User: The target is a MutS-like N-terminal domain-containing DNA mismatch repair protein from Bacteroides.

Target sequence: MIELFDNLKNIYPDKIILLRIDNYYELYREDAKRASGVLHINALTRIVNDEDISVIRFHMQDLSRNLEKLVRGGLKVAIYDDKL

Starting minibinder: MKRLYIVYVVKVDDDEDIDEVIKKALKKKYAYHIVWFDKDDEKKIEKYYKRIKEYLEEKIGKENVNVELKEGEDDDDEPYYYALINIKREDDEE

Modelled complex:
């Protein structure tokens, strides 16, 4: 998962990447820190391969609201998701 | 199977802008379009939203597009509304 995120950031370095995982969207690393300030959601720390990674997650039902907030906050966004 | 959706922003002031929103939405395979309405007239906003929704659903099918009208949560001056258009790949049920 974090490898996929890192690959997407290499392709779209200026975009905040939302990754769909089950019923949630997750943001990692610097994306999580930037989104934390805009969404007012505290980032959590997740340990991956002995590295502390900032993570924000929110339920898919909140996508419309949080997406609009991110865009109003001036962030460019891409979403890695299923068809619905 | 997952796809990458780019998020676009479009501002709508009048009827001609609606046609442009529709044209842009039809060109994208996998995208979100956030439509910001420049107007405080709820009746106009609702008509624009319905026109976008009905046309896109008719043109590409209800299973391939989702259009929602939402109210902004943090605006202090006036209620503001936006539409969220989610365009998806053609279903490959075949």
């Amino acid at each position: 998962m974090i490898e996929l995120f890192d690959n997407l950031k290499n392709i779209y370095p200026d975009k905040i990447i939302l990754l769909r995982i089950d019923n949630y969207y997750e943001l990692y690393r610097e994306d999580a820190k930037r989104a934390s300030g805009v969404l007012h959601i505290n980032a959590l720390t997740r340990i991956v391969n002995d590295e502390d990674i900032s993570v924000i997650r929110f339920h898919m039902q909140d996508l419309s609201r949080n997406l609009e907030k991110l865009v109003r906050g001036g962030l460019k966004v891409a979403i890695y998701d299923d068809k619905l | 199977m997952k796809r990458l959706y780019i998020v676009y922003v479009v501002k709508v002031d009048d009827d001609e802008d609606i046609d442009e929103v529709i044209k842009k939405a039809l060109k994208k395979k996998y995208a979100y379009h956030i439509v910001w309405f420049d107007k405080d007239d709820e009746k106009k906003i609702e008509k624009y939203y319905k026109r976008i929704k009905e046309y896109l659903e008719e043109k590409i099918g209800k299973e391939n597009v989702n259009v929602e009208l939402k109210e902004g949560e943090d605006d202090d001056d006036e209620p503001y509304y936006y539409a969220l258009i989610n365009i998806k790949r053609e279903d490959d049920e075949e």

Advisor: All structures and binding outcomes here are computed predictions, and none is measured.

User: What happens if the binder takes K to Y at position 2, R to E at position 3 and V to K at position 7?

Advisor: The calculation strongly disfavors this mutant and finds no reliable pose. In the parent sequence, K2 and R3 lie by target D81, while V7, on the first strand, packs against target L67, V77 and I79. Burying a charge in that hydrophobic patch is a likely cause, though it isn't tested alone.

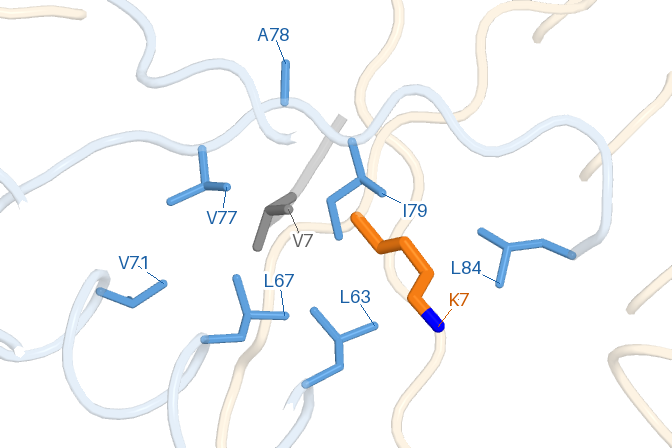
V to K at position 7 near target L67, V77 and I79, with the old side chain gray, the new one orange and target residues blue. Each close-up shows one of several predicted models, with close polar atoms joined by dashes; the text goes by what most predictions agree on, which may be fewer bonds.

User: What about M to R at position 1, K to Y at position 70 and Y to I at position 80?

Advisor: These are predicted to be tolerated, with no real gain, so the parent sequence stays. Binder Y70 touches target S64 as the lysine does. Binder I80 keeps target R72 but loses target E68, while R1 adds a backbone hydrogen bond to target K83.

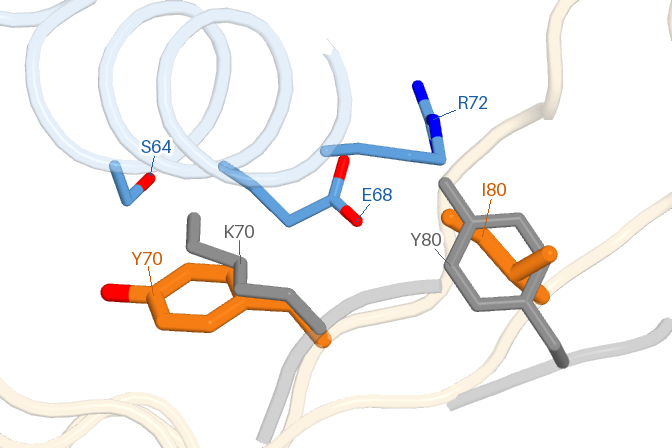
Y to I at position 80 and K to Y at position 70, with target S64, E68 and R72.

User: And R to Y at position 3, W to E at position 36 and E to D at position 73?

Advisor: The predicted effect is neutral, and nothing is kept. Binder E36 gives up tryptophan's contacts with target E68 and V71, and D73 loses the salt bridges to target R65 and K69. New contacts from binder Y3 and E90 to target K83 may compensate.

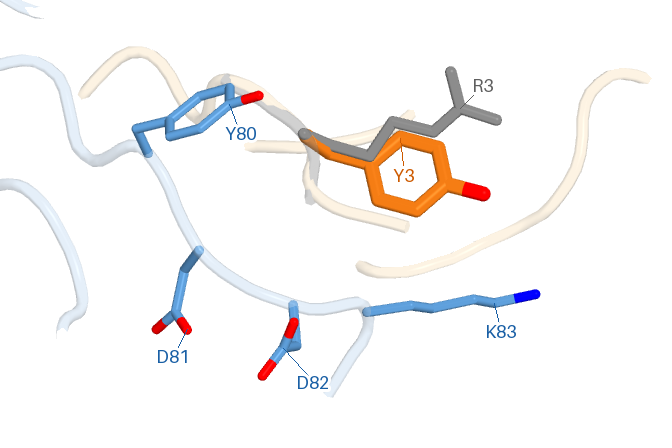
R to Y at position 3, with target D81 and K83.

User: How does R to Q at position 3 fare with E to G at position 68?

Advisor: The pair is predicted to be harmless but no better, leaving the parent sequence unchanged. Binder Q3 retains the backbone bond to target D81 and touches target K83. Binder G68 drops a hydrogen bond to target S64, which seems dispensable.

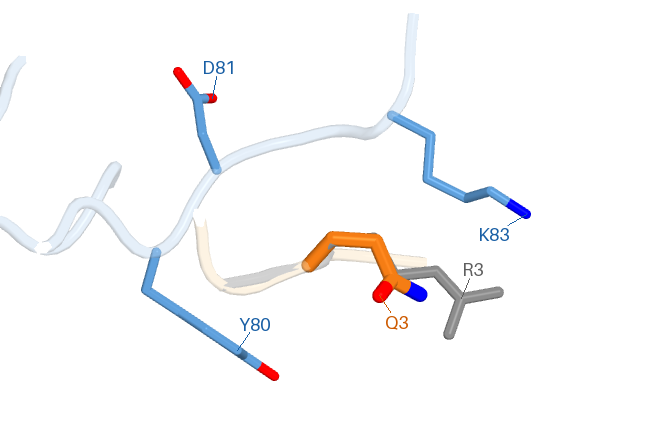
R to Q at position 3, with target Y80, D81 and K83.

User: Suppose we make I to K at position 6 and V to G at position 7?

Advisor: That is predicted to be very damaging, with no dependable pose. Binder I6 rests against target K15, where another lysine could be repelled. Glycine removes V7's hydrophobic packing and favors strands poorly, so either substitution could be responsible.

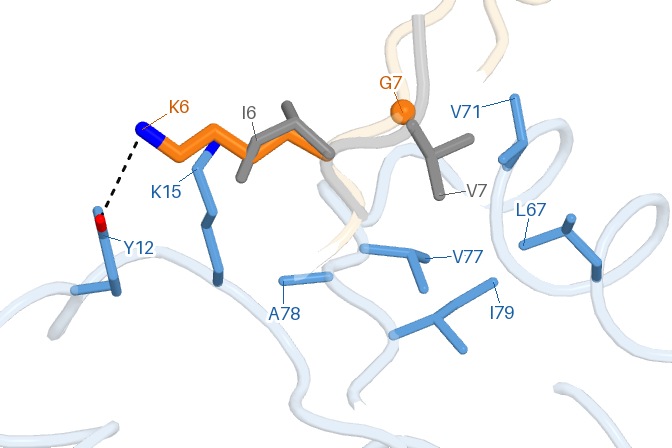
I to K at position 6 and V to G at position 7, with target K15, L67, V77 and I79.

User: What of Y to R at position 30, K to D at position 70 and Y to W at position 82?

Advisor: This mutant is favored by the calculation and becomes the parent sequence. Binder D70 hydrogen-bonds to target S64, where lysine only packs. On the fourth strand, W82 keeps tyrosine's contacts with target S64 and E68 and also packs against R65, so a broader ring may cover this helix better. Binder position 30 has no steady contact before or after, and the credit can't be divided.

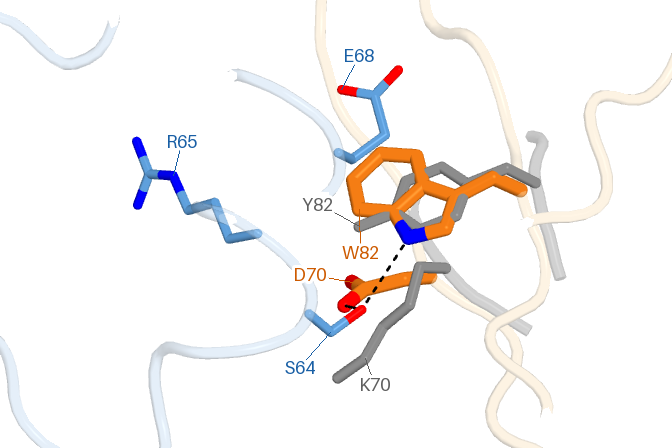
Y to W at position 82 and K to D at position 70, with target S64, R65 and E68.

User: How about R to N at position 3 and Y to F at position 5?

Advisor: The predicted effect is positive, and both are carried forward. Binder N3 keeps the backbone bond to target D81, adds a hydrogen bond to target Y80 and packs along target Y80, D81 and D82, where K2 lets go. Binder F5 stays backbone-paired with target I79 but shifts its packing from target D81 to L84, plausibly a better partner for a nonpolar ring.

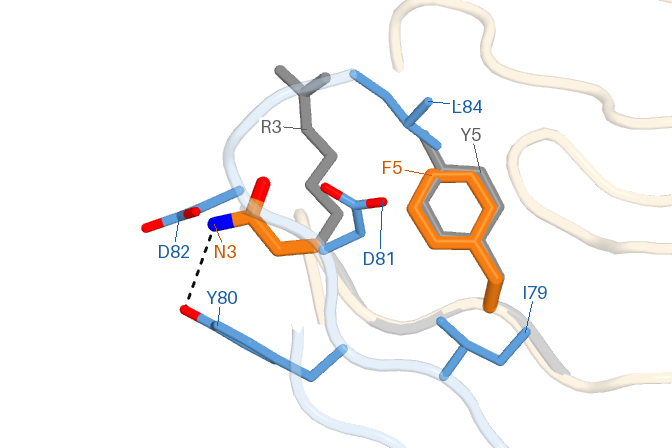
R to N at position 3 and Y to F at position 5, with target I79, Y80, D81, D82 and L84.

User: From there, what do M to N at position 1, N to W at position 3 and Y to G at position 32 do?

Advisor: They are predicted to be very harmful. Binder N1 loses methionine's packing on target L8 and Y80, and W3 keeps only the backbone bond. On the second strand, G32 has no ring to cover target L63 and I79. Any of these losses could contribute.

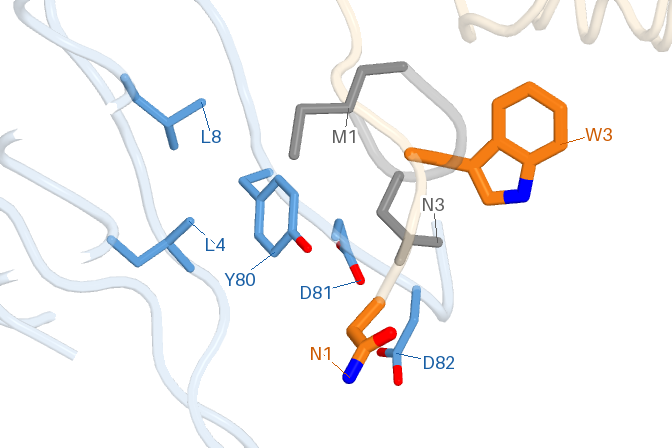
N to W at position 3 and M to N at position 1, with target L8, Y80, D81 and D82.

User: And I to W at position 6 with W to K at position 82?

Advisor: The calculation disfavors them. Binder W6 adds target A78 to its contacts, and K82 trades ring packing for a salt bridge with target E68. However, binder Y32 loses target I79, and I34 and W36 lose target V71. The new contacts apparently don't repay the lost packing.

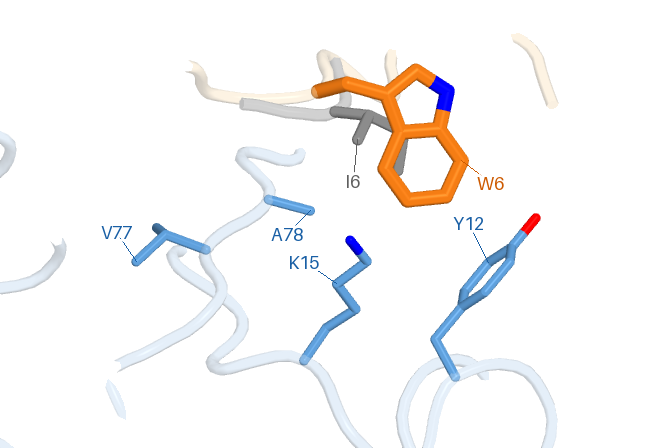
I to W at position 6, with target Y12, K15 and A78.

User: What about L to I at position 4 and E to Q at position 68?

Advisor: These are predicted to be tolerated, without an advantage, and aren't kept. Binder I4, similar in size to leucine, still packs on target Y12 and Y80 and also reaches A78. Binder position 68 only grazes target S64 either way.

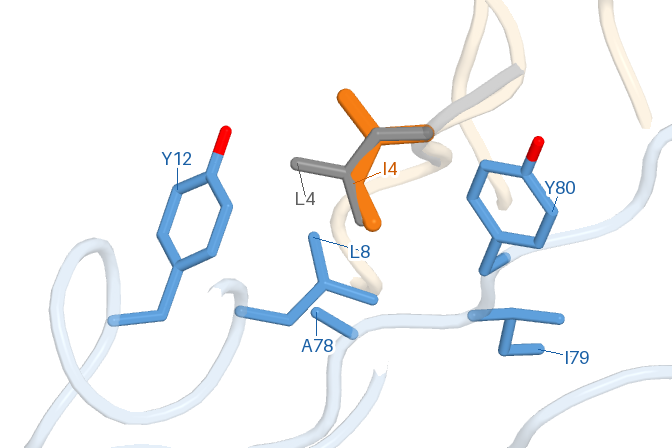
L to I at position 4, with target Y12, A78 and Y80.

User: Suppose F to Q at position 5, L to T at position 84 and K to E at position 88?

Advisor: The predicted effect is strongly negative. Binder Q5 keeps its backbone pairing, but neither it nor E88 holds the target's L84 as the old residues do. The binder's own position 84 also largely loses target S64. Side-chain packing seems to matter beyond strand pairing.

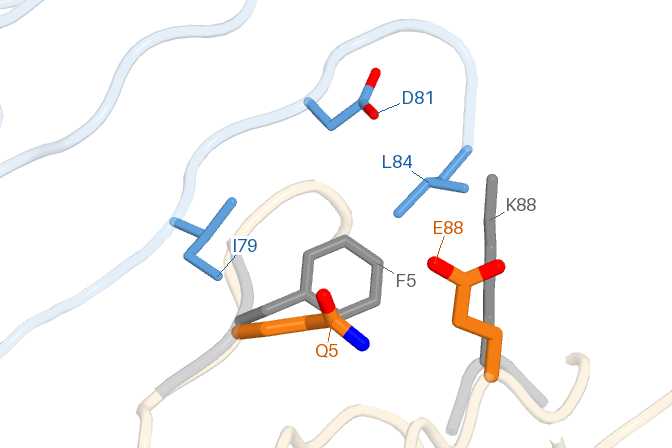
F to Q at position 5 and K to E at position 88, with target I79, D81 and L84.

User: How does L to W at position 4 do with N to D at position 86?

Advisor: It is strongly disfavored by the calculation, and no trustworthy pose emerges. Binder L4 sits against target Y12 and Y80, where isoleucine fits but tryptophan may be too bulky. Binder N86 hardly meets the target, though aspartate there could still disturb the fold.

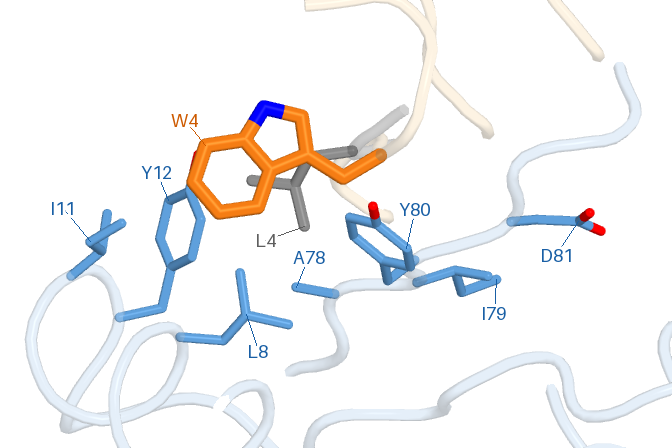
L to W at position 4, with target Y12, A78 and Y80.

User: And N to S at position 3 with L to S at position 84?

Advisor: The pair is predicted to be very damaging. Binder S3 keeps the backbone bond to target D81 but loses asparagine's other contacts. Binder S84, like threonine there, scarcely reaches target S64, hinting that a small polar residue can't replace this leucine.

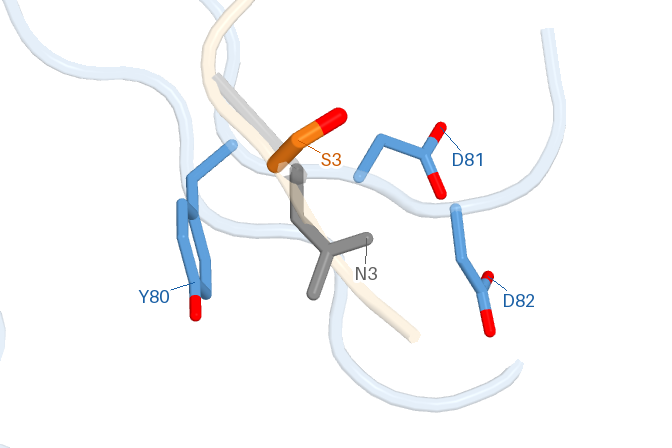
N to S at position 3, with target Y80, D81 and D82.

User: What happens with W to L at position 36 and W to I at position 82?

Advisor: A large negative effect is predicted. Binder L36 loses target E68, V71 and R72, I82 only brushes target S64, and binder D70 and Y80 lose hydrogen bonds. Since an earlier mutant tolerates glutamate at 36, the cause may be position 82 or losing both rings together.

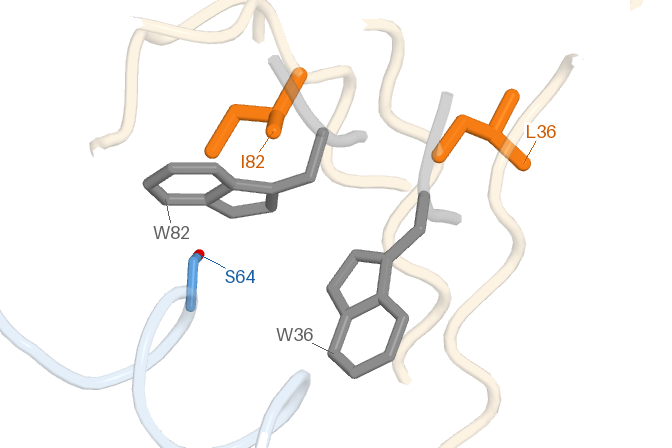
W to I at position 82 and W to L at position 36, with target S64 and the old binder laid onto the new pose.

User: What of V to Y at position 7, Y to W at position 80 and N to F at position 86?

Advisor: The calculation strongly disfavors this mutant and can't place it reliably. Tyrosine may overfill V7's site against target L67, V77 and I79. Replacing binder Y80 could also disrupt its hydrogen bonds to target E68 and R72.

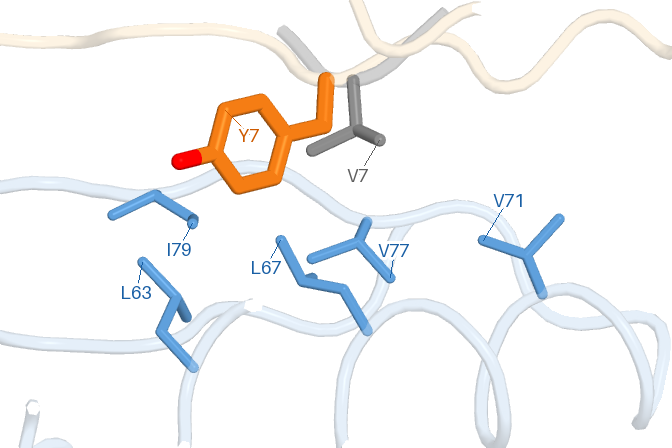
V to Y at position 7, with target L67, V77 and I79.

User: And V to Y at position 7 with I to M at position 34?

Advisor: This is predicted to be very harmful, again without a credible pose. Binder I34 packs on target L67 and V71, so both substitutions touch the same hydrophobic patch. The recurring tyrosine is the likelier cause, though it never appears alone.

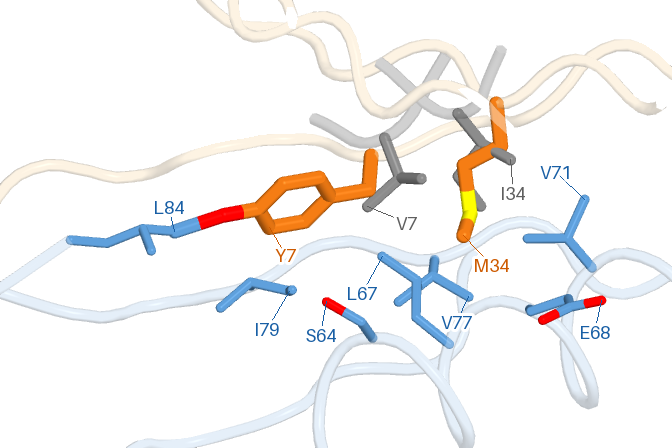
V to Y at position 7 and I to M at position 34, with target L67, V71, V77 and I79.

User: How about M to R at position 1, N to F at position 3 and F to W at position 5?

Advisor: The predicted effect is negative. Binder R1 and F3 lose the contacts with target Y80, and W5 exchanges target L84 for packing on I79, D81 and K83. Binder D70 and W82 also lose their hydrogen bonds to target S64, suggesting that the binder sits differently.

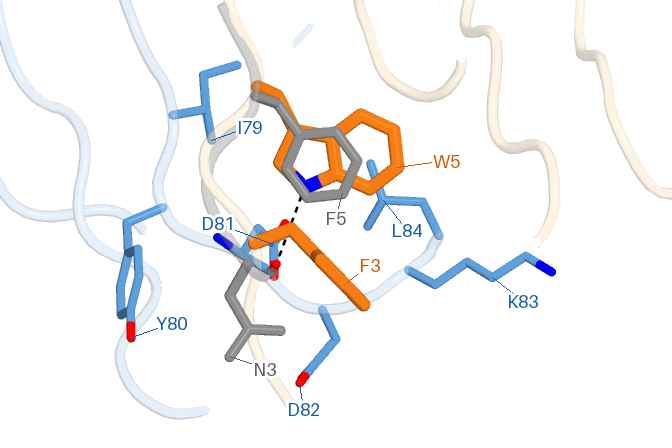
F to W at position 5 and N to F at position 3, with target I79, Y80, D81, K83 and L84.

User: Which design comes out best?

Advisor: The one carrying N3, F5, R30, D70 and W82, which is strongly favored by the calculation over the start and has a confidently modelled interface: MKNLFIVYVVKVDDDEDIDEVIKKALKKKRAYHIVWFDKDDEKKIEKYYKRIKEYLEEKIGKENVNVELDEGEDDDDEPYYWALINIKREDDEE

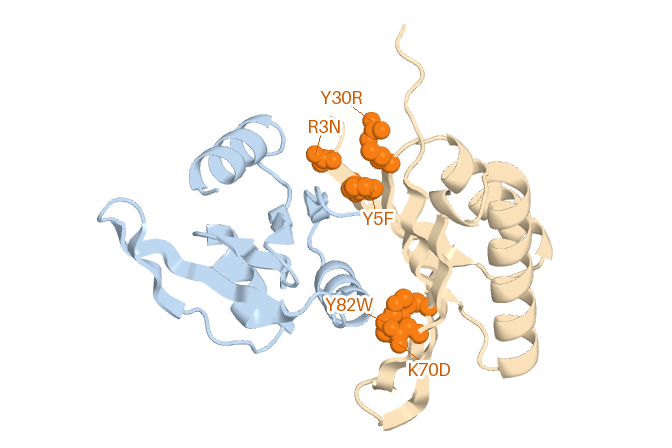
The final complex, with the target pale blue, the binder pale orange and side chains that differ from the start as orange spheres.

User: What does this target want from a binder?

Advisor: The predictions favor a strand whose backbone pairs with target V77, I79 and D81. Along it, they favor asparagine at binder position 3 to bond with target Y80, leucine or isoleucine at 4, phenylalanine at 5, isoleucine at 6 and a compact valine at 7. Binder Y32 and I34 complete the hydrophobic cover over target L63, L67, V71 and I79.

Against the target helix from S64 to R72, they favor tryptophan at binder position 82, aspartate at 70 and leucine at 84. Binder W36 and Y80 also contact this helix but appear more replaceable, and position 68 is permissive.

They disfavor mutants with charge, glycine or a large ring at binder position 7, tryptophan at 4, small polar residues at 84, or no aromatic ring at 32 or 82. Since every substitution comes with others, each of these preferences is an inference.